# Substitutions in an antibody Fv designed against thioredoxin

The target is thioredoxin from Methanotrichaceae: MRSQDERAAFPEVVLTEFYTEACGFCREEAMILEELAEVFARKVEFRRIDAQVEGRLAEEQVVFNVPTLILERDGELVERFNGFVAGERLERAIRDALR

The starting Fv, numbered sequentially along each chain, is: VH: EVKLEESGGGLVQPGGSMKLSCAASGFNLRFYDMDWVRQSPEKGLEWVAEISRSSNDGAIHYAESVKGRFTVSRDDSKSSVYLQMNSLRAEDTGIYYCSGIQLYYWGQGTLVTVSA VL: QVVLTQSPGIMSASPGEKVTITCSASSSLQNIYWFQQKPGTSPKLWIYSTSMLLSGVPARFRGSGSGTSYSLTISRMEAEDAATYYCQQNENFPFTFGGGTKLEIK

The two are predicted to dock like this:
């Protein structure tokens, strides 16, 4: 039950994509994330981080290839994807994280 | 701190078998792809195999030179990765490294010598 | 498979000289990775995604290139830069390394 958490600033489940502007697969991934954001509206926070702009953050997350997607629940790592990920697979992972 | 430690190397005759182990600590192995890379004076660095994280169906890839002879596996509960090497040849001689997280972390390597 | 050809195989440089090491790919790539290795040690990731220096890598190092042509440049050689450098691609299985460039200090 999440009634007290409905006003929380941050959702419990967060999916973060690290990308760069030059990355073609990252653009394809972004379109998938836009679709999933509509499917999972208030349940999941979707973030995109430019790895060239946030190079230190990318290195701290051991991101040395783009796209890289990191799925967290309550700040804990649940799943990590190196490289392009199909929407069906992302949706399955997100649904598992929400359980 | 992240550590990868290979073991199991040694001297073996051509046609023989050997199993290498890689003990991982300092991170949760189940979330990361893991690789074997070998090195010899003649060939330099040579990628050998990768086993994907368990949640990616454990997809496995091999270099053509070892396909059919080597088998990579993982046991996430023991934080370990293995390389079973069969039908060994002289050209398999080298230092075998366990490497992970997009080849960012490396062990110190274990020497395999295939010699009659 | 993607073949990576490094040039030169061996080179020497005096302190302060500019060093350029090249890596040619048999087919177009999006990125190249560079590793530094000193005798008796494991390789270290040095430059990732073509041009991104890992923390701790001196600013005199630069990675550049696209397509089939990539390079690692040291603007001013220092003694500690003597090592073997390998380029690597990890976007097409099987992953492949270049043959290495041994860089020596004069």
């Amino acid at each position: 039950m999440r009634s007290q958490d409905e006003r929380a600033a941050f959702p419990e489940v967060v999916l973060t994509e690290f990308y760069t502007e030059a990355c073609g697969f990252c653009r394809e991934e972004a379109m998938i994330l836009e679709e999933l954001a509509e499917v999972f509206a208030r349940k999941v926070e979707f973030r995109r981080i430019d790895a060239q702009v946030e190079g230190r953050l990318a290195e701290e997350q051991v991101v040395f290839n783009v796209p890289t997607l990191i799925l967290e629940r309550d700040g804990e790592l649940v799943e990590r994807f190196n490289g392009f990920v199909a929407g069906e697979r992302l949706e399955r992972a997100i649904r598992d994280a929400l359980r | 701190e992240v550590k990868l430690e290979e073991s199991g190397g040694g001297l073996v005759q051509p046609g023989g078998s050997m199993k290498l182990s890689c003990a991982a600590s300092g991170f949760n192995l189940r979330f990361y792809d893991m690789d074997w890379v070998r090195q010899s004076p003649e060939k330099g660095l040579e990628w050998v195999a990768e086993i994907s994280r368990s949640s990616n169906d454990g997809a496995i890839h091999y270099a053509e030179s070892v396909k059919g002879r080597f088998t990579v596996s993982r046991d996430d509960s023991k934080s370990s990765v293995y390389l079973q090497m069969n039908s060994l040849r002289a050209e398999d001689t080298g230092i075998y490294y366990c490497s992970g997280i997009q080849l960012y972390y490396w062990g110190q390597g274990t020497l395999v010598t295939v010699s009659a | 498979q993607v073949v990576l050809t490094q040039s030169p195989g061996i080179m020497s440089a005096s302190p302060g000289e500019k060093v350029t090491i090249t890596c040619s790919a048999s087919s177009s790539l999006q990125n190249i990775y560079w590793f530094q290795q000193k005798p008796g040690t494991s390789p270290k990731l040095w430059i990732y995604s073509t041009s991104m220096l890992l923390s701790g890598v001196p600013a005199r190092f630069r990675g550049s290139g696209s397509g089939t042509s990539y390079s690692l440049t040291i603007s001013r050689m220092e003694a500690e830069d003597a090592a073997t450098y390998y380029c690597q691609q990890n976007e097409n299985f099987p992953f492949t390394f270049g043959g290495g460039t041994k860089l020596e200090i004069k």

None of these binders was made or tested; all structures and binding effects are predictions.

## Round 1

With heavy Phe31→Tyr/heavy Ile101→Thr/light Ser55→Asn, predicted binding weakens sharply. In the starting design, which remains the baseline, heavy Phe31 lies against target strand residues Leu77, Val78 and Glu79, heavy Ile101 meets target Val62, and light Ser55 hydrogen-bonds to target Glu59. The variant cannot be placed reliably, so its contacts offer no explanation.

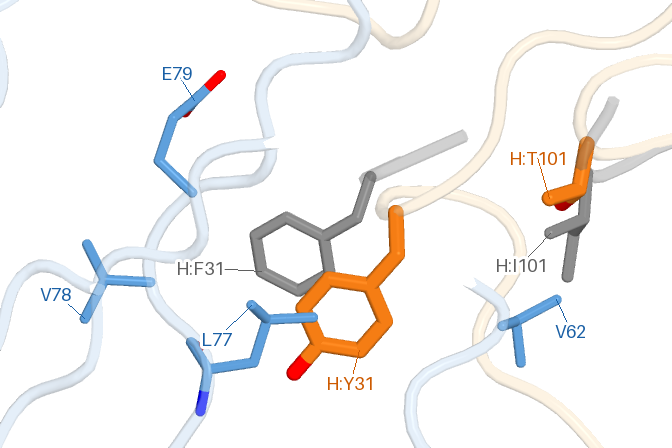
Heavy Phe31→Tyr/Ile101→Thr laid onto the baseline pose, with old side chains gray, new ones orange, and target Val62, Leu77, Val78 and Glu79 blue. Throughout, dashed lines are the polar contacts of just the one model drawn; a bond that most other predictions lack is treated as absent in the text.

## Round 2

Heavy Ser55→Gly/light Glu91→Phe is a predicted gain for binding and becomes the baseline. In CDR-H2, the serine's hydrogen bond to target Glu79 gives way to one from the glycine backbone to target Arg89. In CDR-L3, where glutamate had no stable partner, phenylalanine rests against target Phe25, plausibly burying nonpolar surface. Either substitution could supply the gain.

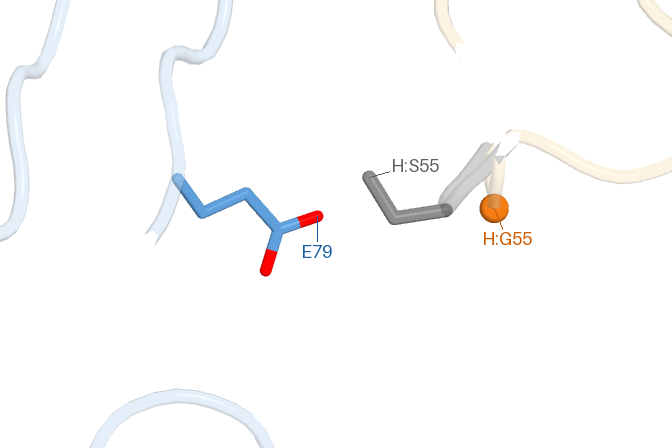
Heavy Ser55→Gly beside target Glu79.

## Round 3

Against the target, the heavy Arg53→Leu/light Met52→Gln/light Asn90→His variant is predicted to perform worse than the baseline. Heavy Leu53 touches target Arg80 and Asn82, but cannot reproduce arginine's salt bridge to target Glu79 or its hydrogen bond to the Arg80 backbone. Light Gln52 only grazes target Gln52, where methionine packed, and light His90 adds little contact. Losses on either chain may be responsible.

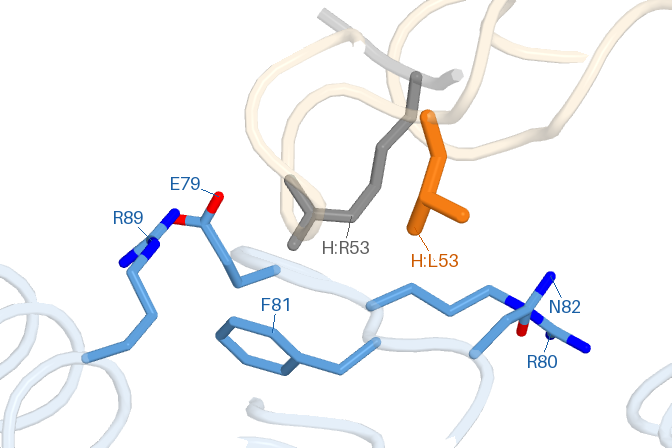
Heavy Arg53→Leu with target Glu79 through Asn82 and Arg89.

## Round 4

The heavy Phe31→Ala/Gly58→Tyr/Gln102→Arg variant is modelled as a far worse binder than the baseline. Alanine removes the ring lying on the target strand, tyrosine adds bulk at a position without stable contact, and arginine replaces a glutamine bonded to the backbone of target Phe64 and Asn65. No dependable pose emerges to distinguish these possible causes.

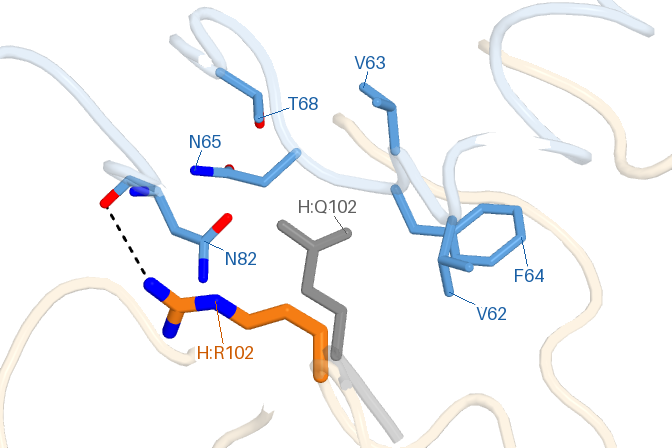
Heavy Gln102→Arg with target Val62 through Asn65, Thr68 and Asn82.

## Round 5

For heavy Tyr32→Phe/Gln102→Thr/Tyr104→Pro, the computed effect on binding is favorable, and all three are carried forward. Heavy Phe32 keeps the contact with target Arg80 and adds target Val62, a suitable neighbor for a ring without a hydroxyl. In CDR-H3, Pro104 still lies against target Phe64, while Thr102 gives up glutamine's hydrogen bonds. Heavy Phe31 gains a backbone hydrogen bond to target Asn82. A better fit of CDR-H1 may outweigh the lost bonds, although no substitution is isolated.

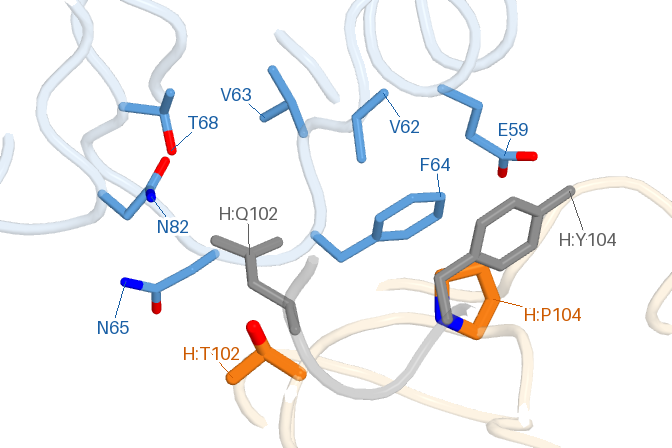
Heavy Gln102→Thr/Tyr104→Pro with target residues including Val62, Phe64 and Asn65.

## Round 6

With heavy Asn28→Lys/Phe31→Asp, predicted binding weakens greatly. Heavy position 28 has no lasting contact before or after. Heavy Asp31 retains only target Leu77, losing the packing along Val78 to Arg80 and the backbone bond to Asn82. A short carboxylate probably covers this strand poorly, especially near the acidic target Glu79, though the lysine may also contribute.

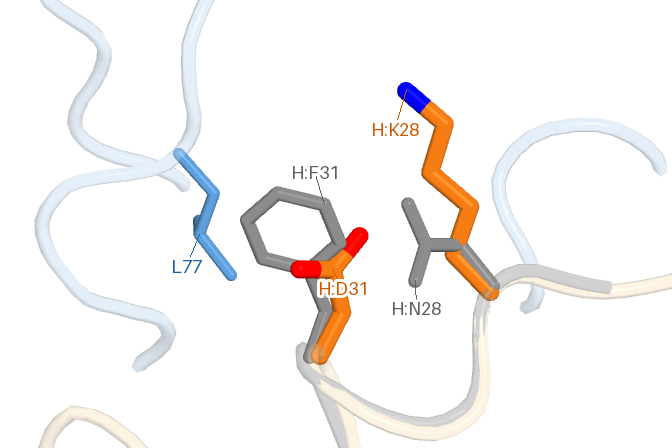
Heavy Asn28→Lys/Phe31→Asp near target Leu77, with the old binder laid onto the new pose.

## Round 7

Heavy Arg53→Asn is a predicted gain for binding and enters the baseline. Asparagine gives up the salt bridge to target Glu79 but preserves the hydrogen bond to the target Arg80 backbone, which leucine lacked in round 3. Heavy Ser54 now bonds to target Glu79 and Arg89, and heavy Asp33 to target Asn82. The smaller, neutral side chain seems to let its neighbors form a network worth more than the salt bridge.

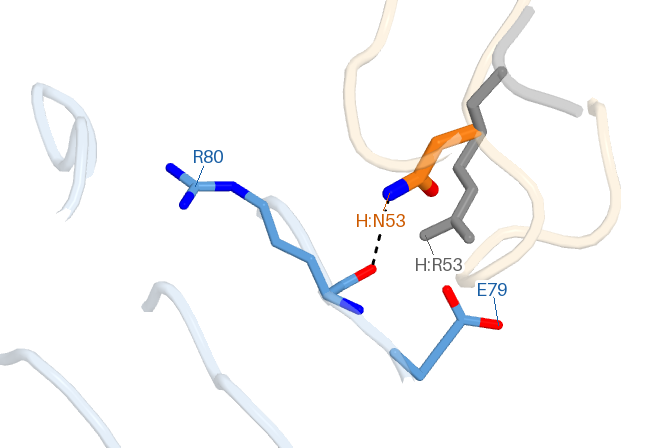
Heavy Arg53→Asn with target Glu79 and Arg80.

## Round 8

Against the target, the heavy Ile101→Thr variant is expected to perform worse than the baseline. Neither side chain holds a stable target contact in this setting, although heavy Tyr105 loses touch with target Val62. An indirect effect on the shape of CDR-H3 is possible, but the contacts do not settle the cause.

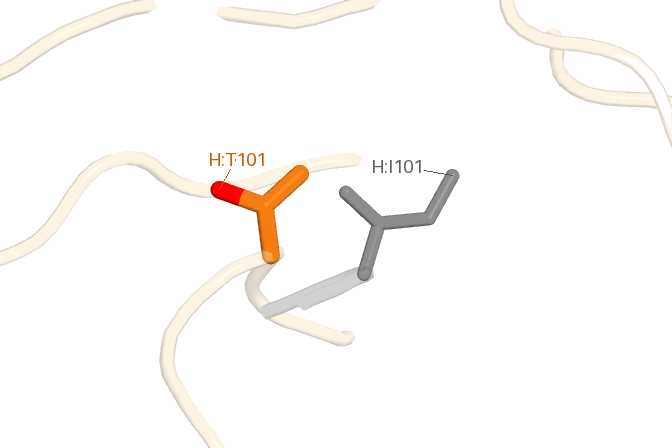
Heavy Ile101→Thr, with no target residue near enough to draw.

## Round 9

The heavy Asp57→Ile/Leu103→Ile/Tyr105→Leu variant is predicted to be a much poorer binder than the baseline. None of the new residues engages the target. Heavy Asp57 had formed salt bridges with target helix residues Arg89 and Arg92, which isoleucine cannot do. Heavy Tyr105 had packed against target Val62, and heavy Ser54 loses its hydrogen bonds too. Lost charge pairing is a likely contributor among several.

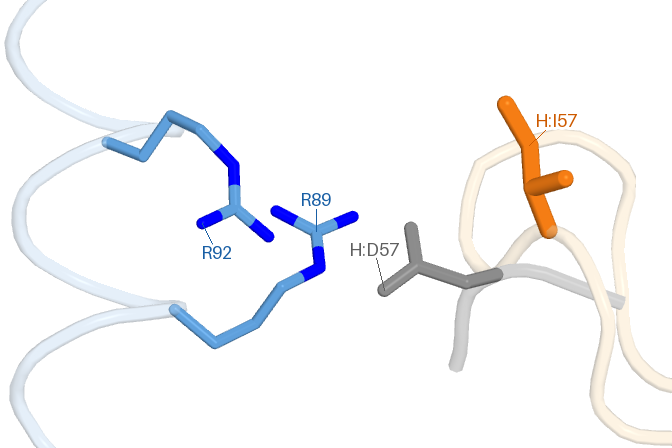
Heavy Asp57→Ile with target Arg89 and Arg92.

## Round 10

For light Phe93→Tyr, the computed effect on binding is about neutral, and phenylalanine stays. This CDR-L3 position makes no persistent target contact with either ring, so the added hydroxyl appears to have nothing to offer the interface.

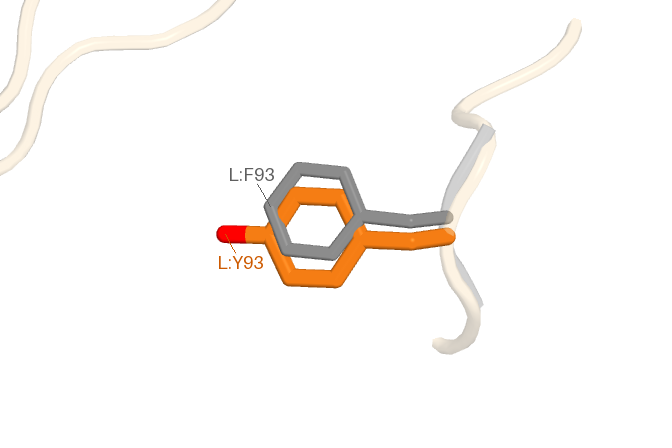
Light Phe93→Tyr, with no target residue within drawing range.

## Round 11

With heavy Phe31→Asp/Ile101→Thr, modelled binding weakens. Aspartate again reaches only target Leu77, where phenylalanine spanned Leu77 to Arg80, and heavy Tyr105 again leaves target Val62. Heavy Asn56 gains a bond to the target Asn82 backbone. Because the threonine is unfavorable alone, aspartate's share of the loss is uncertain.

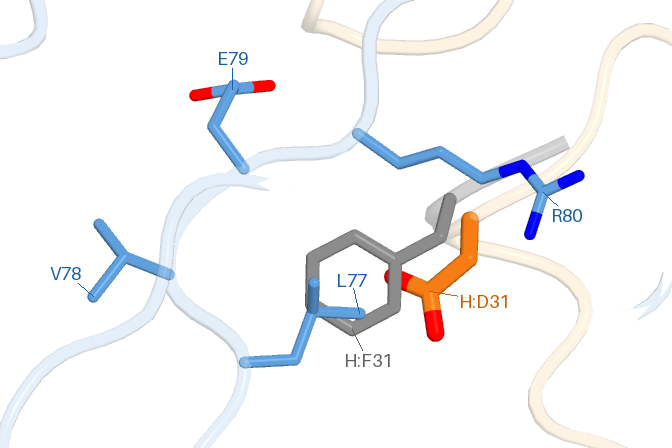
Heavy Phe31→Asp with target Leu77 through Arg80.

## Round 12

Heavy Phe31→Leu/Asp57→Asn/Pro104→Glu is a large predicted loss for binding. The substitutions remove the ring on the target strand, neutralize the partner of target Arg89 and Arg92, and introduce a charge where proline met target Phe64. Each is plausibly costly, but the variant's pose is too uncertain to interpret.

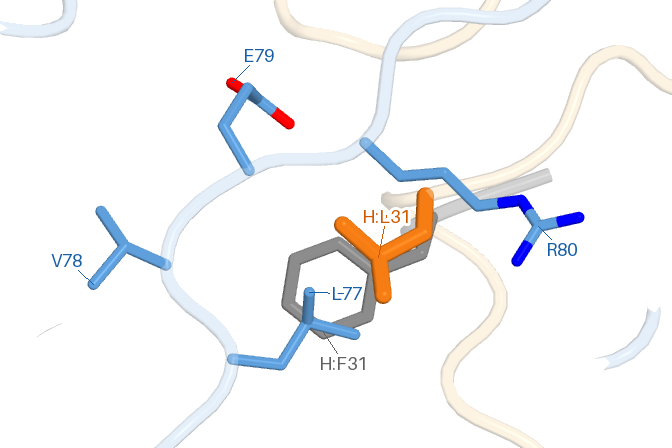
Heavy Phe31→Leu laid onto the baseline pose, with target Leu77 through Arg80.

## Round 13

Against the target, the heavy Phe31→Val variant is predicted to fall short of the baseline. Valine contacts target Leu77 and Arg80, and its backbone bonds to target Asn82, but it misses Val78 and Glu79. Light Tyr33 also stops packing against target Phe64. This single substitution suggests that hydrophobicity is insufficient here and that the ring's reach matters.

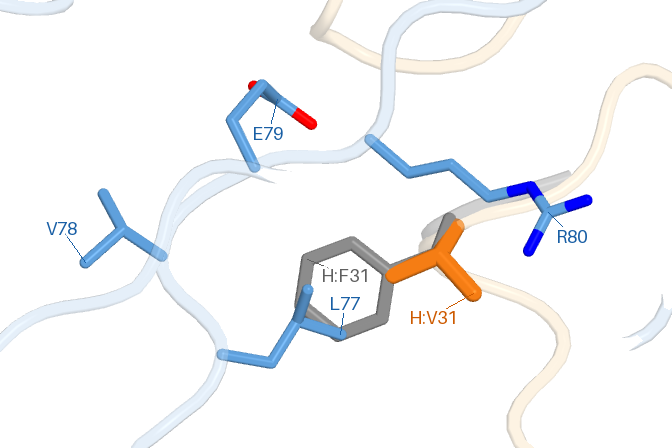
Heavy Phe31→Val with target Leu77 through Arg80.

## Round 14

The heavy Asp33→Asn variant is modelled as about as good a binder as the baseline, which is unchanged. A hydrogen bond to target Asn82 becomes a packing contact with the same residue, suggesting that this CDR-H1 position does not need a negative charge.

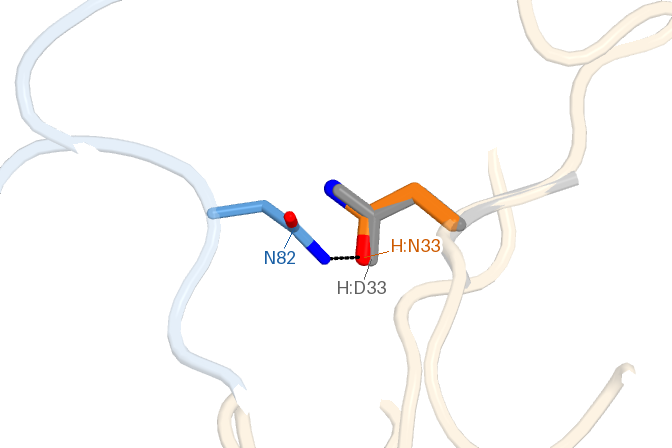
Heavy Asp33→Asn beside target Asn82.

## Round 15

For heavy Ile101→Thr/Leu103→Gln, the predicted effect on binding is roughly neutral, and neither is kept. Both new residues merely brush the target loop around Phe64. Comparison with round 8 suggests that glutamine offsets the threonine's cost, perhaps through a new contact between heavy Thr102 and target Asn82. Heavy Tyr105 still loses target Val62, so that contact alone does not decide the outcome.

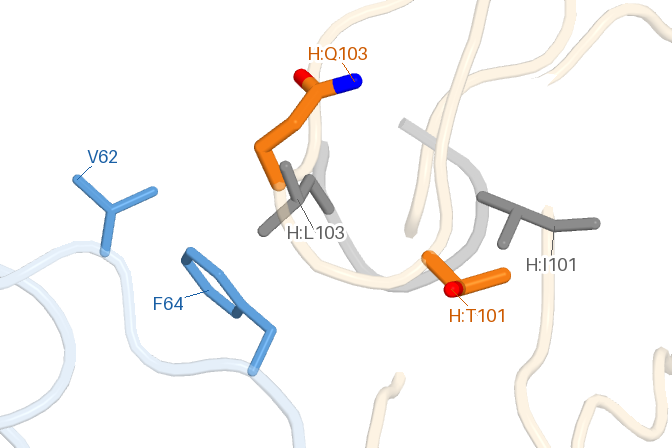
Heavy Ile101→Thr/Leu103→Gln with target Val62 and Phe64.

## Round 16

With heavy Asn53→Trp/Asp57→Asn, computed binding falls steeply. Tryptophan leans on target Glu79 but loses the bond to the Arg80 backbone, and heavy Asn57 forfeits both salt bridges. Heavy Phe31 also loses target Val78 and Glu79. Added bulk and lost charge may both disturb the fit of CDR-H2.

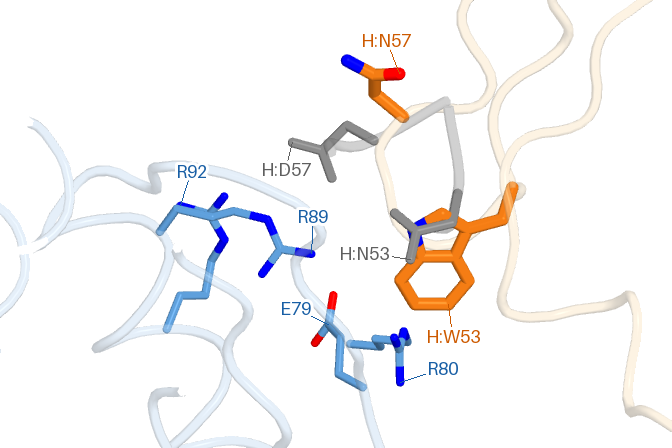
Heavy Asn53→Trp/Asp57→Asn with target Glu79, Arg80, Arg89 and Arg92.

## Round 17

Heavy Gly55→Trp/heavy Thr102→Tyr/light Met52→Phe is a major loss for predicted binding. Heavy Trp55 spreads over target Glu79, Phe81, Arg89 and Ala93, heavy Tyr102 keeps contact with target Asn65, and light Phe52 adds target Ala51. However, heavy Ser54 loses its hydrogen bonds, and heavy Asp57 its bridge to target Arg92. The rings seem to add packing at the expense of more valuable polar contacts.

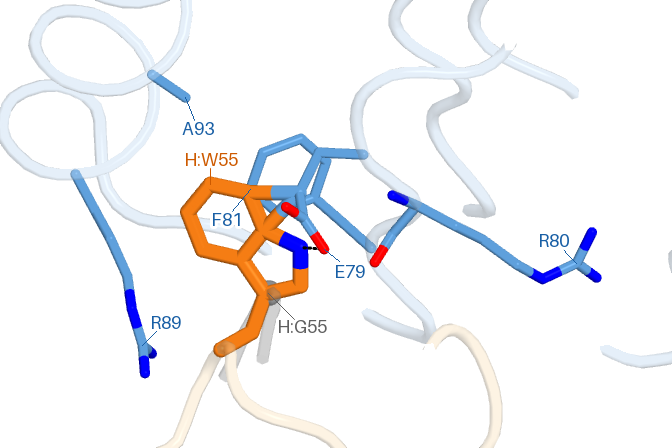
Heavy Gly55→Trp with target Glu79 through Phe81, Arg89 and Ala93.

## Round 18

Against the target, the heavy Asp33→Asn/light Gln30→Asp/light Ser51→Asn variant is predicted to outperform the baseline, and replaces it. Light Asp30 keeps a hydrogen bond to the target Gly24 backbone and adds contact with target Ala22 and Cys23. Light Asn51, longer than serine, turns a glancing contact with target Gln52 into a hydrogen bond. Heavy Asn33 bonds to the target Asn82 backbone, and heavy Asn53 gains bonds to target Glu79 and Asn82. Since heavy Asp33→Asn alone is neutral, the gain probably requires at least one light-chain substitution.

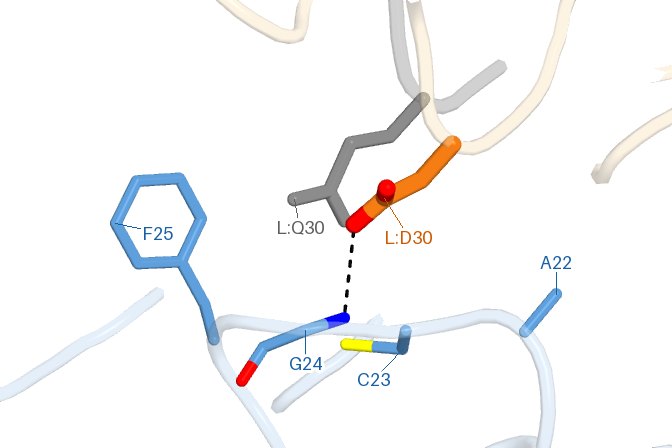
Light Gln30→Asp with target Ala22 through Phe25.

## What the predictions favor

The best design combines the substitutions of rounds 2, 5, 7 and 18. Its interface is confidently modelled, and it is predicted to bind far better than the starting Fv.

Its sequence is: VH: EVKLEESGGGLVQPGGSMKLSCAASGFNLRFFNMDWVRQSPEKGLEWVAEISNSGNDGAIHYAESVKGRFTVSRDDSKSSVYLQMNSLRAEDTGIYYCSGITLPYWGQGTLVTVSA VL: QVVLTQSPGIMSASPGEKVTITCSASSSLDNIYWFQQKPGTSPKLWIYSTNMLLSGVPARFRGSGSGTSYSLTISRMEAEDAATYYCQQNFNFPFTFGGGTKLEIK

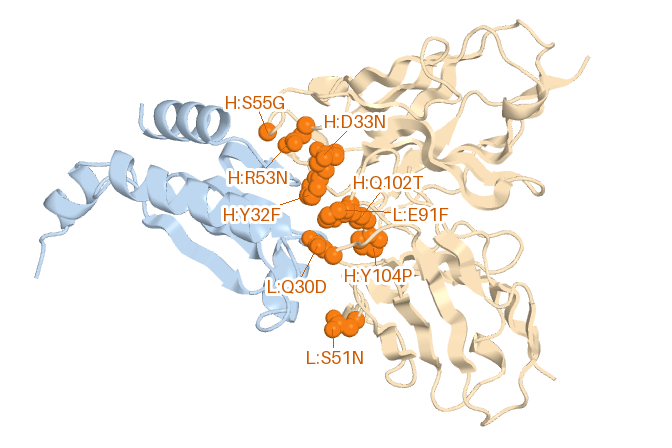
The final complex, with the target pale blue, the binder pale orange, and side chains that differ from the start as orange spheres.

Along the target strand from Leu77 to Asn82, the predictions favor phenylalanine at heavy 31 and a compact, neutral hydrogen-bonding residue, asparagine, at heavy 53. Single substitutions support both preferences. Grouped substitutions suggest keeping heavy 55 small, preserving the bonds of heavy Ser54, and holding an acid at heavy 57 opposite target Arg89 and Arg92.

Elsewhere, the favored model covers target Val62 with heavy Phe32 and Tyr105, target Phe64 with heavy Pro104 and light Tyr33, Leu45, Tyr48 and Leu54, and target Phe25 with light Phe91. Short polar side chains at light 30, 51 and 55 add hydrogen bonds, although their individual contributions are unresolved.

The predictions disfavor small or charged residues at heavy 31 and threonine alone at heavy 101. Less directly, they argue against removing the charge at heavy 57 or placing bulky rings at heavy 53 and 55, even where those rings add contact.